Interviewer: The target is a helix-turn-helix transcriptional regulator from Alteromonadales.

Target sequence: MVTTAPINHKSSPHPKHLAVSKLAESSSDRFILEPECKAITALSRQRRWELEREGRFPKRVKLGERTNAWRLSELQAWMESATASRAV

Starting binder: QNLSKKHRRAAKLFLKIVKVIAKGLAHDDDDSDADYAYNMMDRLAPFANGKDDEKLKAKLRKFLDWAIKKGLIGDSKDVRELRRLL

Folding the sequences together gives this model.
Amino acid sequence: MVTTAPINHKSSPHPKHLAVSKLAESSSDRFILEPECKAITALSRQRRWELEREGRFPKRVKLGERTNAWRLSELQAWMESATASRAV
Amino acid sequence: QNLSKKHRRAAKLFLKIVKVIAKGLAHDDDDSDADYAYNMMDRLAPFANGKDDEKLKAKLRKFLDWAIKKGLIGDSKDVRELRRLL
Repeated sequence: MVTTAPINHKSSPHPKHLAVSKLAESSSDRFILEPECKAITALSRQRRWELEREGRFPKRVKLGERTNAWRLSELQAWMESATASRAV
Repeated sequence: QNLSKKHRRAAKLFLKIVKVIAKGLAHDDDDSDADYAYNMMDRLAPFANGKDDEKLKAKLRKFLDWAIKKGLIGDSKDVRELRRLL
């Protein structure tokens, strides 16, 4: 049977979707590749590189010479930090 | 702590060429090439900050060769001048 896991459970959680913005998903850390990193952060590759050099974006995890990733938990923390700084 | 005049010129050319490479990568669907290029540009960044060692220069030469082979830059006047200054 094909599961449409919002995110399964598991040893692999439900679903999908789905949604995907649910907090239950965030308890399962995972690597995020370039396309999803762009979708999550709304930043270009060049902008993320600039911020990383300034110490203001999570460091890339170099899974290989040609494959970069980020941990989901670090991207989420970055987004929370970015939101908090604008309140000033 | 002055960079040599030669090195300052080379650093400006490097940064100019990196901008051209980044533009080409923005139009490229191959995330593998783009991830490689950005990893290499990060490793080469000390060159722009005045690091002047032969291992770093050798990496820069290889990166230029790779970028030309990928069609991201041509063997332009700027590229030839940068090679001359290395």

Designer: All structures and outcomes here are model predictions, with no experimental test behind them.

Interviewer: The first trial is Tyr36Glu + Tyr38Met + Asn39Val. How does it fare?

Designer: It scores below the starting design, which remains the current lead. All three substitutions lie in the binder's second helix, but neither design docks convincingly, so no contacts can explain the difference.

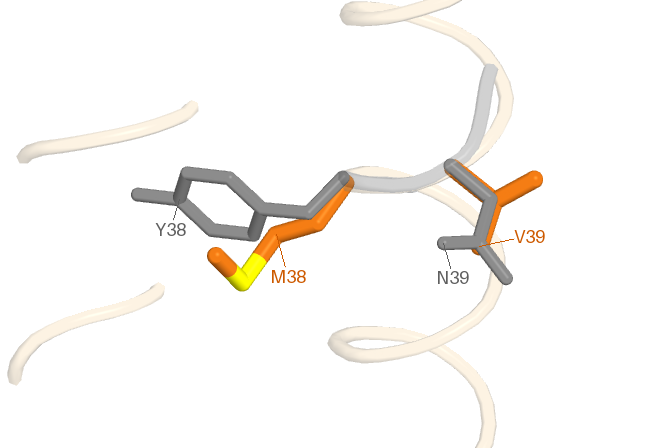
Tyr38Met and Asn39Val with the old binder laid onto the new pose, old side chains gray and new ones orange; target residues, blue in the close-ups, are too distant to appear here. Each close-up shows one of several predicted models, with close polar atoms joined by dashes; some don't hold up in repeat predictions, and the text doesn't count them.

Interviewer: What about Ser32Gly?

Designer: That is predicted to improve binding and becomes the current lead. The binder now takes a definite position, with Gly32, in helix 2, just brushing the target's Arg66. So faint a contact explains little. Removing the side chain may make room or let the backbone adjust.

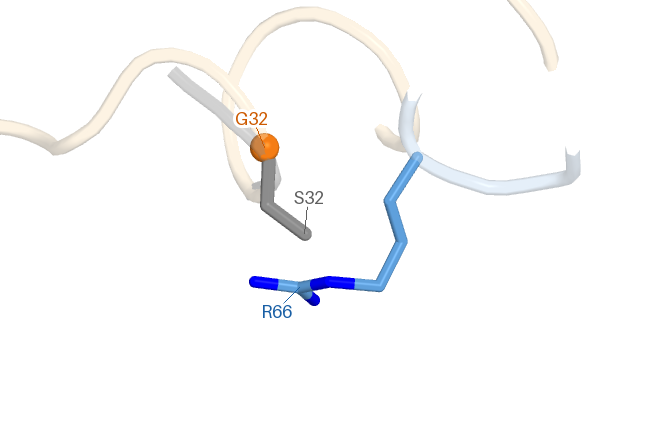
Ser32Gly beside the target's Arg66.

Interviewer: And Tyr38Arg + Ala45Leu?

Designer: The pair scores far below the current lead, and the binder's placement becomes uncertain. Its Tyr38 rests against the target's Arg45, Gln46 and Trp49, while its Ala45 grazes the target's Arg53. An arginine could be repelled by this positively charged patch, though the leucine may share the blame.

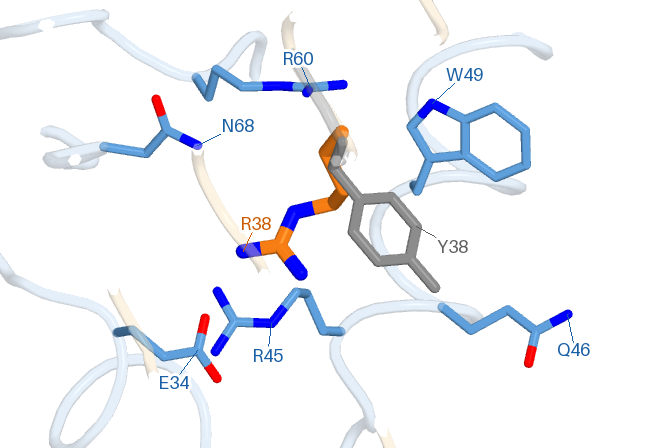
Tyr38Arg laid onto the earlier pose, with the target's Glu34, Arg45, Gln46, Trp49, Arg60 and Asn68.

Interviewer: What happens with Asp30Gln + Gly32Gln + Asn39Ser?

Designer: Predicted binding is greatly impaired, and no reliable pose remains. In the current lead, Asn39 hydrogen-bonds to the target's Arg60 and Asn68 and lies against its Lys62. Serine may be too short to do the same. However, the variant also loses the helpful glycine, along with a loop aspartate that has no steady contact, so the cause is unresolved.

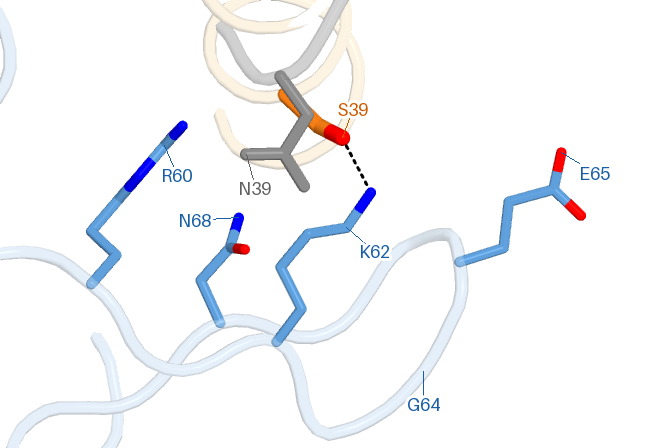
Asn39Ser with the target's Arg60, Lys62, Gly64, Glu65 and Asn68.

Interviewer: How about Asp35Asn + Tyr38Ala + Asp42Asn?

Designer: This scores far below the current lead, with no dependable docking. The binder's Asp35 forms a salt bridge with the target's Arg45 and hydrogen-bonds to its Asn68 backbone. The binder's Asp42 pairs with the target's Arg53 and Arg60 and hydrogen-bonds to its Trp49. Asparagine keeps roughly the shape of aspartate but drops the charge, and alanine removes the tyrosine's packing surface. Any of these losses could matter.

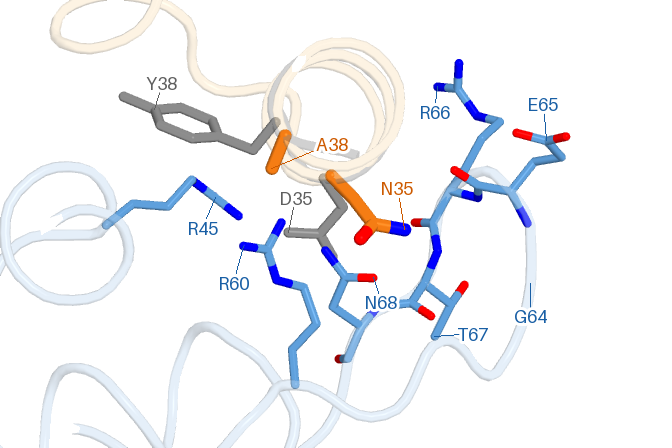
Asp35Asn and Tyr38Ala laid onto the earlier pose, near the target's Arg45, Arg60 and Gly64 through Asn68.

Interviewer: Next is Asp31Gly + Ala34Leu + Ala45His.

Designer: It is predicted to impair binding, and the pose is again uncertain. The binder's Asp31 makes a salt bridge to the target's Arg45, and the binder's Ala34 nestles against that same arginine. Glycine gives up the charge pair, and leucine may crowd the spot. The histidine's effect near the target's Arg53 can't be separated from theirs.

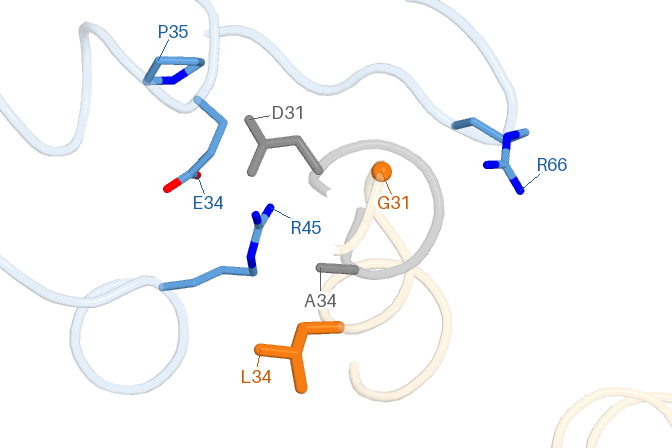
Asp31Gly and Ala34Leu laid onto the earlier pose, with the target's Glu34, Pro35, Arg45 and Arg66.

Interviewer: What does Asn2His + Ala34Val do?

Designer: It scores far below the current lead and can't be placed with confidence. The binder's Asn2, in helix 1, has no lasting target contact, so suspicion falls on the valine. Its branched side chain suits a helix less well than alanine and may fit poorly against the target's Arg45.

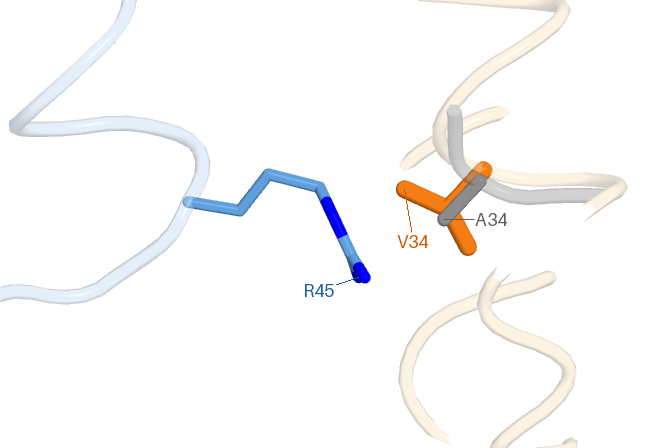
Ala34Val beside the target's Arg45.

Interviewer: And Tyr38Leu + Ala45Trp?

Designer: Together they score above the current lead and replace it. Leu38 keeps the packing against the target's Arg45 and Trp49, though not Gln46. Where alanine hardly reached, the binder's Trp45 lies against the target's Trp49 and Arg53, and its broad ring suits both an aromatic and a cationic neighbor. From helix 1, the binder's Val18 now meets the target's Trp49, and its Leu25 backbone hydrogen-bonds to the target's Arg45. Better burial of that target tryptophan is a plausible reason, but neither substitution can be credited alone.

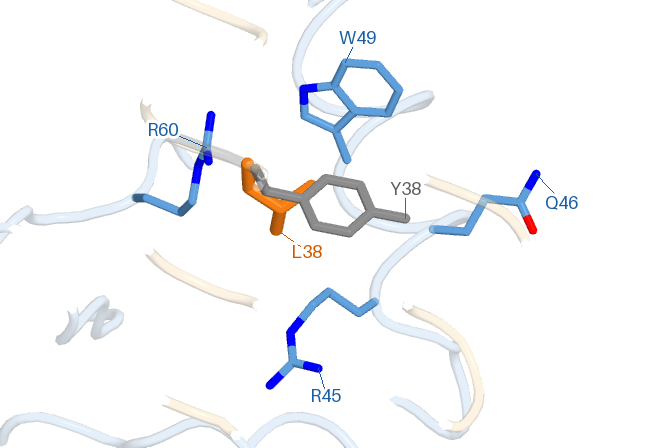
Tyr38Leu with the target's Arg45, Gln46, Trp49 and Arg60.

Interviewer: What of Asn2His + Ala22Val + Asp29Lys?

Designer: Binding is predicted to improve, so all three enter the current lead. In helix 1, Ala22 touches the target's Trp49, and the larger valine reaches its Gln46 too. The binder's His2 and loop residue Lys29 make no steady target contact. Elsewhere, its Leu38 gains contact with the target's Arg60, and its Asp42 pairs with the target's Lys62. The binder's Asp35 eases away from the like-charged target Glu34, while its Met41 leaves the target's Trp49. Since His2 is tolerated here, Ala34Val looks the likelier cause of the earlier drop.

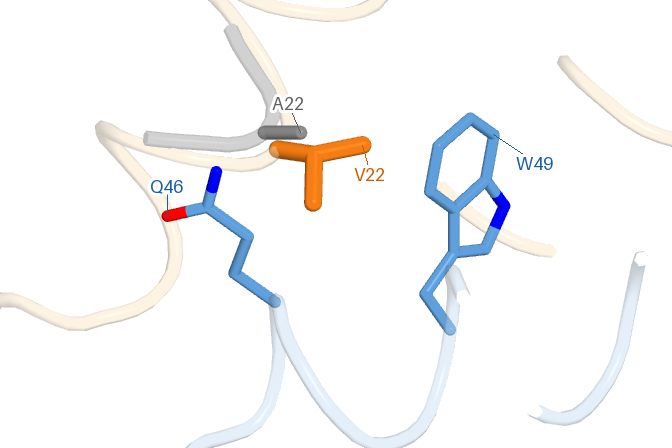
Ala22Val with the target's Gln46 and Trp49.

Interviewer: How does Gly32Gln + Ala34Ser + Asp35Glu compare?

Designer: It scores below the current lead. The binder's Gln32 only skims the target's Arg66, as glycine does, and its Ser34 adds a hydrogen bond to the target's Arg45. Its Glu35 keeps the salt bridge to that arginine but loses touch with the target's Thr67. Both Glu35 and Asp31 of the binder now sit close to the target's Glu34, and that repulsion may outweigh the new bond.

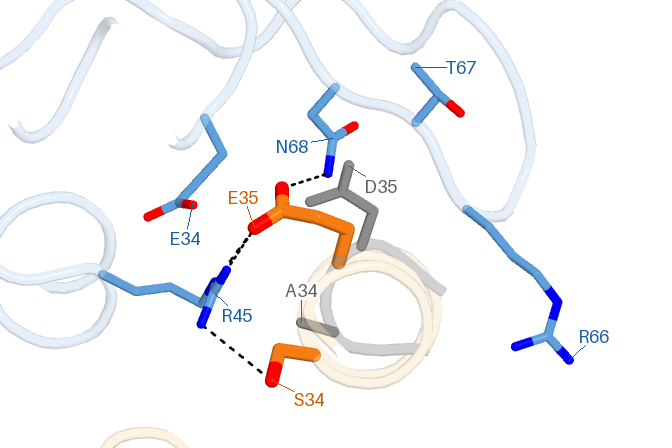
Asp35Glu and Ala34Ser with the target's Glu34, Arg45, Arg66, Thr67 and Asn68.

Interviewer: What about Leu25Gly on its own?

Designer: That substitution is predicted to impair binding. Leu25, in helix 1, leans on the target's Arg45, whereas glycine makes no steady contact. The binder's Asp35 also slips off the target's Thr67 and nears its Glu34. Leucine probably helps by covering part of the arginine's long side chain, and glycine may also loosen the helix.

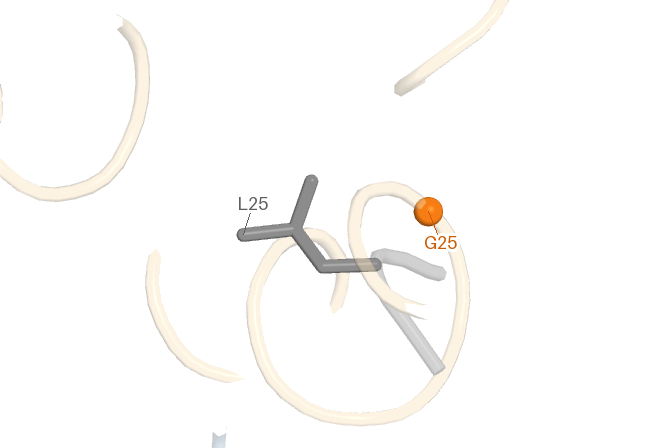
Leu25Gly with the old binder laid onto the new pose and no target residue near enough to draw.

Interviewer: And Asp28Ile + Met41Leu + Asp75Asn?

Designer: This scores above the current lead and takes its place. The contacts don't explain why. Positions 28 and 75 are in binder loops, position 41 is in helix 2, and none touches the target consistently before or after. The only new interaction looks unfavorable, with the binder's Asp35 close to the target's Glu34.

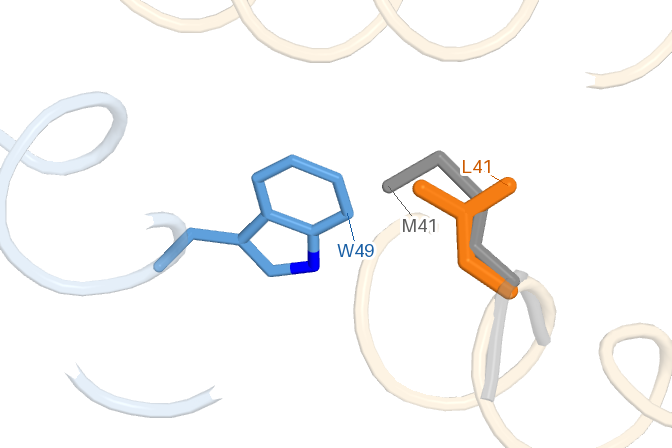
Met41Leu near the target's Trp49.

Interviewer: What comes of Asp35Tyr + Leu38Gln?

Designer: A large impairment of binding is predicted, and the binder shifts. Its Tyr35 spreads over the target's Lys62 and Glu65 through Asn68, but loses aspartate's salt bridge to the target's Arg45 and hydrogen bond to its Asn68 backbone. Gln38 puts a polar group against the target's Trp49. The binder's Asp31 also lets go of the target's Arg45, and its Val18 leaves the target's Trp49. Broader contact apparently can't make up for these losses.

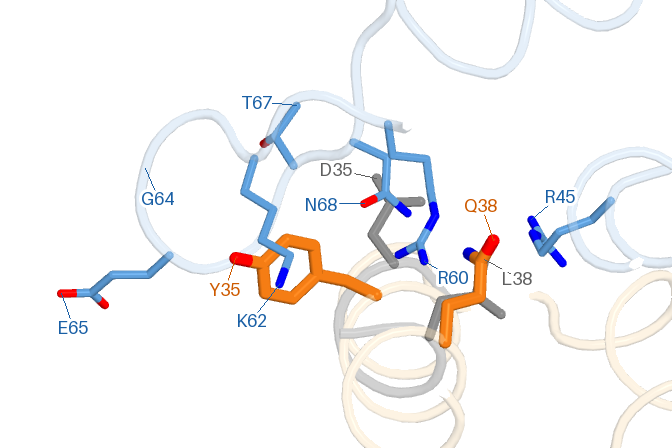
Asp35Tyr and Leu38Gln with the target's Arg45, Arg60, Lys62, Gly64, Glu65, Thr67 and Asn68.

Interviewer: And with Asp35Lys + Leu38Phe?

Designer: The design scores far below the current lead and has no trustworthy pose. Lysine puts a positive charge where aspartate pairs with the target's Arg45, so repulsion is likely. Phenylalanine replaces leucine against the target's Trp49 and Arg60, but tyrosine fits there in an earlier design, which makes the charge reversal the stronger suspect.

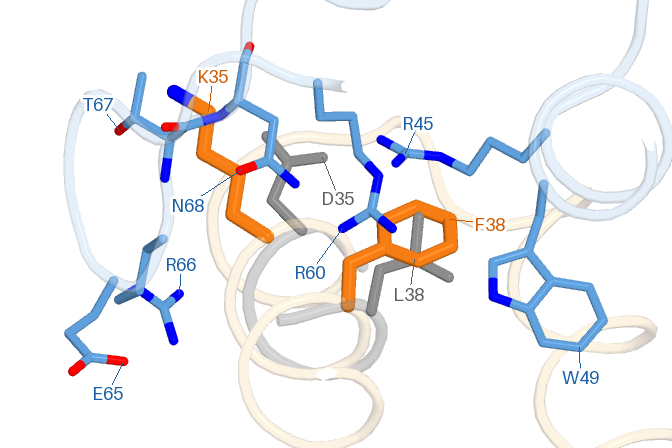
Leu38Phe and Asp35Lys laid onto the earlier pose, with the target's Arg45, Trp49, Arg60 and Glu65 through Asn68.

Interviewer: How does Lys23His + Asn39Glu fare?

Designer: It is predicted to impair binding severely, leaving the docking unclear. The binder's Lys23, in helix 1, only grazes the target's Gln46. Its Asn39, however, hydrogen-bonds to the target's Arg60 and Asn68 and to the backbone of Gly64 and Glu65. Glutamate might seem suited to the nearby arginine, but it is longer and can't donate hydrogen bonds, so it probably disrupts this network.

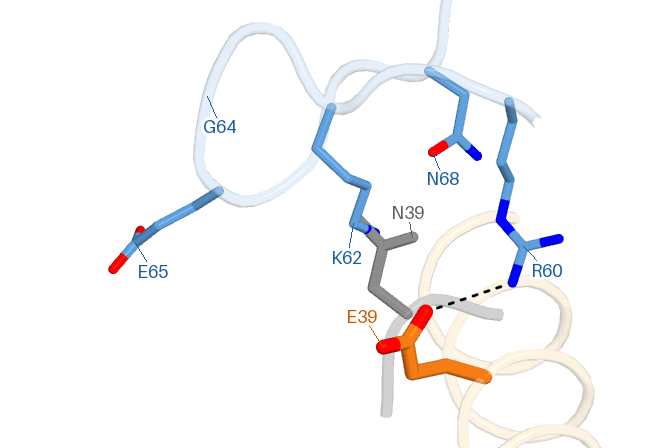
Asn39Glu with the target's Arg60, Lys62, Gly64, Glu65 and Asn68.

Interviewer: What about Asp35Glu + Tyr36Phe?

Designer: These score far below the current lead, without a settled pose. Glutamate keeps the charge but may overshoot the place where the binder's Asp35 meets the target's Arg45 and Asn68 backbone. The binder's Tyr36 lies along the target's Glu65 and Arg66, a polar surface that may prefer it to phenylalanine. Glu35 stays docked in an earlier variant, so it may not be the whole cause.

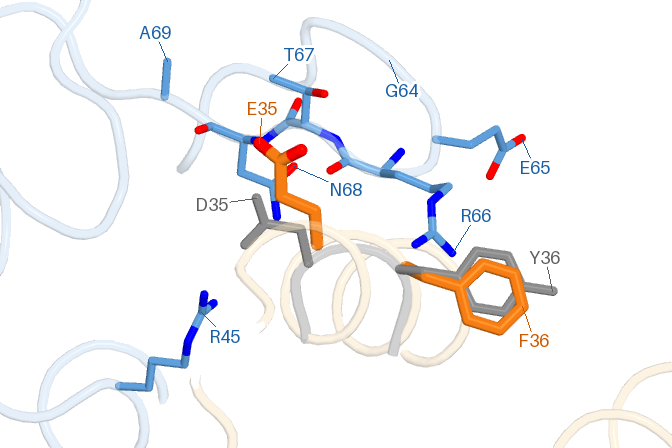
Asp35Glu and Tyr36Phe laid onto the earlier pose, with the target's Arg45 and Gly64 through Ala69.

Interviewer: Which design is best overall?

Designer: The one carrying Asn2His + Ala22Val + Asp28Ile + Asp29Lys + Ser32Gly + Tyr38Leu + Met41Leu + Ala45Trp + Asp75Asn. It scores far above the start and has a confidently predicted interface.

Final binder: QHLSKKHRRAAKLFLKIVKVIVKGLAHIKDDGDADYALNMLDRLWPFANGKDDEKLKAKLRKFLDWAIKKGLIGNSKDVRELRRLL

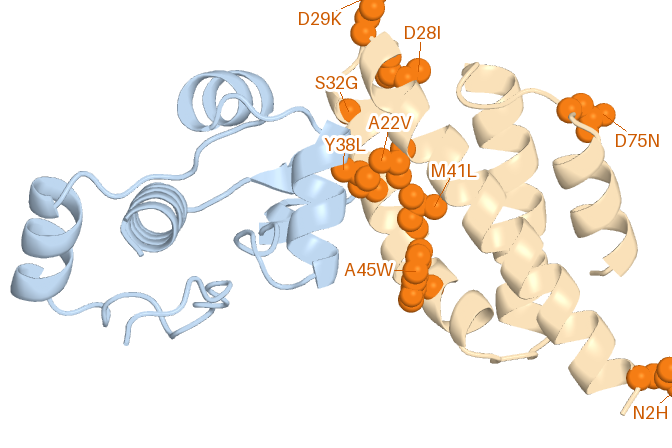
The final complex, with the target pale blue, the binder pale orange and side chains that differ from the start as orange spheres.

Interviewer: So what does this target want from a binder?

Designer: The predictions favor acidic side chains facing its basic residues. The binder's Asp31 and Asp35 pair with the target's Arg45, its Asp42 with Arg60 and Lys62, and its Asp30 and Asp33 with Arg66. The binder's Arg43 supplies the opposite charge for the target's Glu65. Hydrogen bonding to the target's Arg60, Asn68 and nearby backbone appears best served by asparagine at binder position 39, with Tyr36 packing alongside.

They also favor hydrophobic cover for the target's Trp49, from the binder's Val18, Val22, Leu38 and Trp45, and for the target's Arg45, from Leu25. Small residues do best at binder positions 32 and 34, glycine and alanine respectively.

On the binder, they argue against replacing Asp35 or Asn39 even with similar residues, adding bulk at 34, putting charged or strongly polar groups at 38, or stripping the side chain from 25. Only Ser32Gly and Leu25Gly appear in isolation, so the other preferences are inferred from combinations and modelled contacts.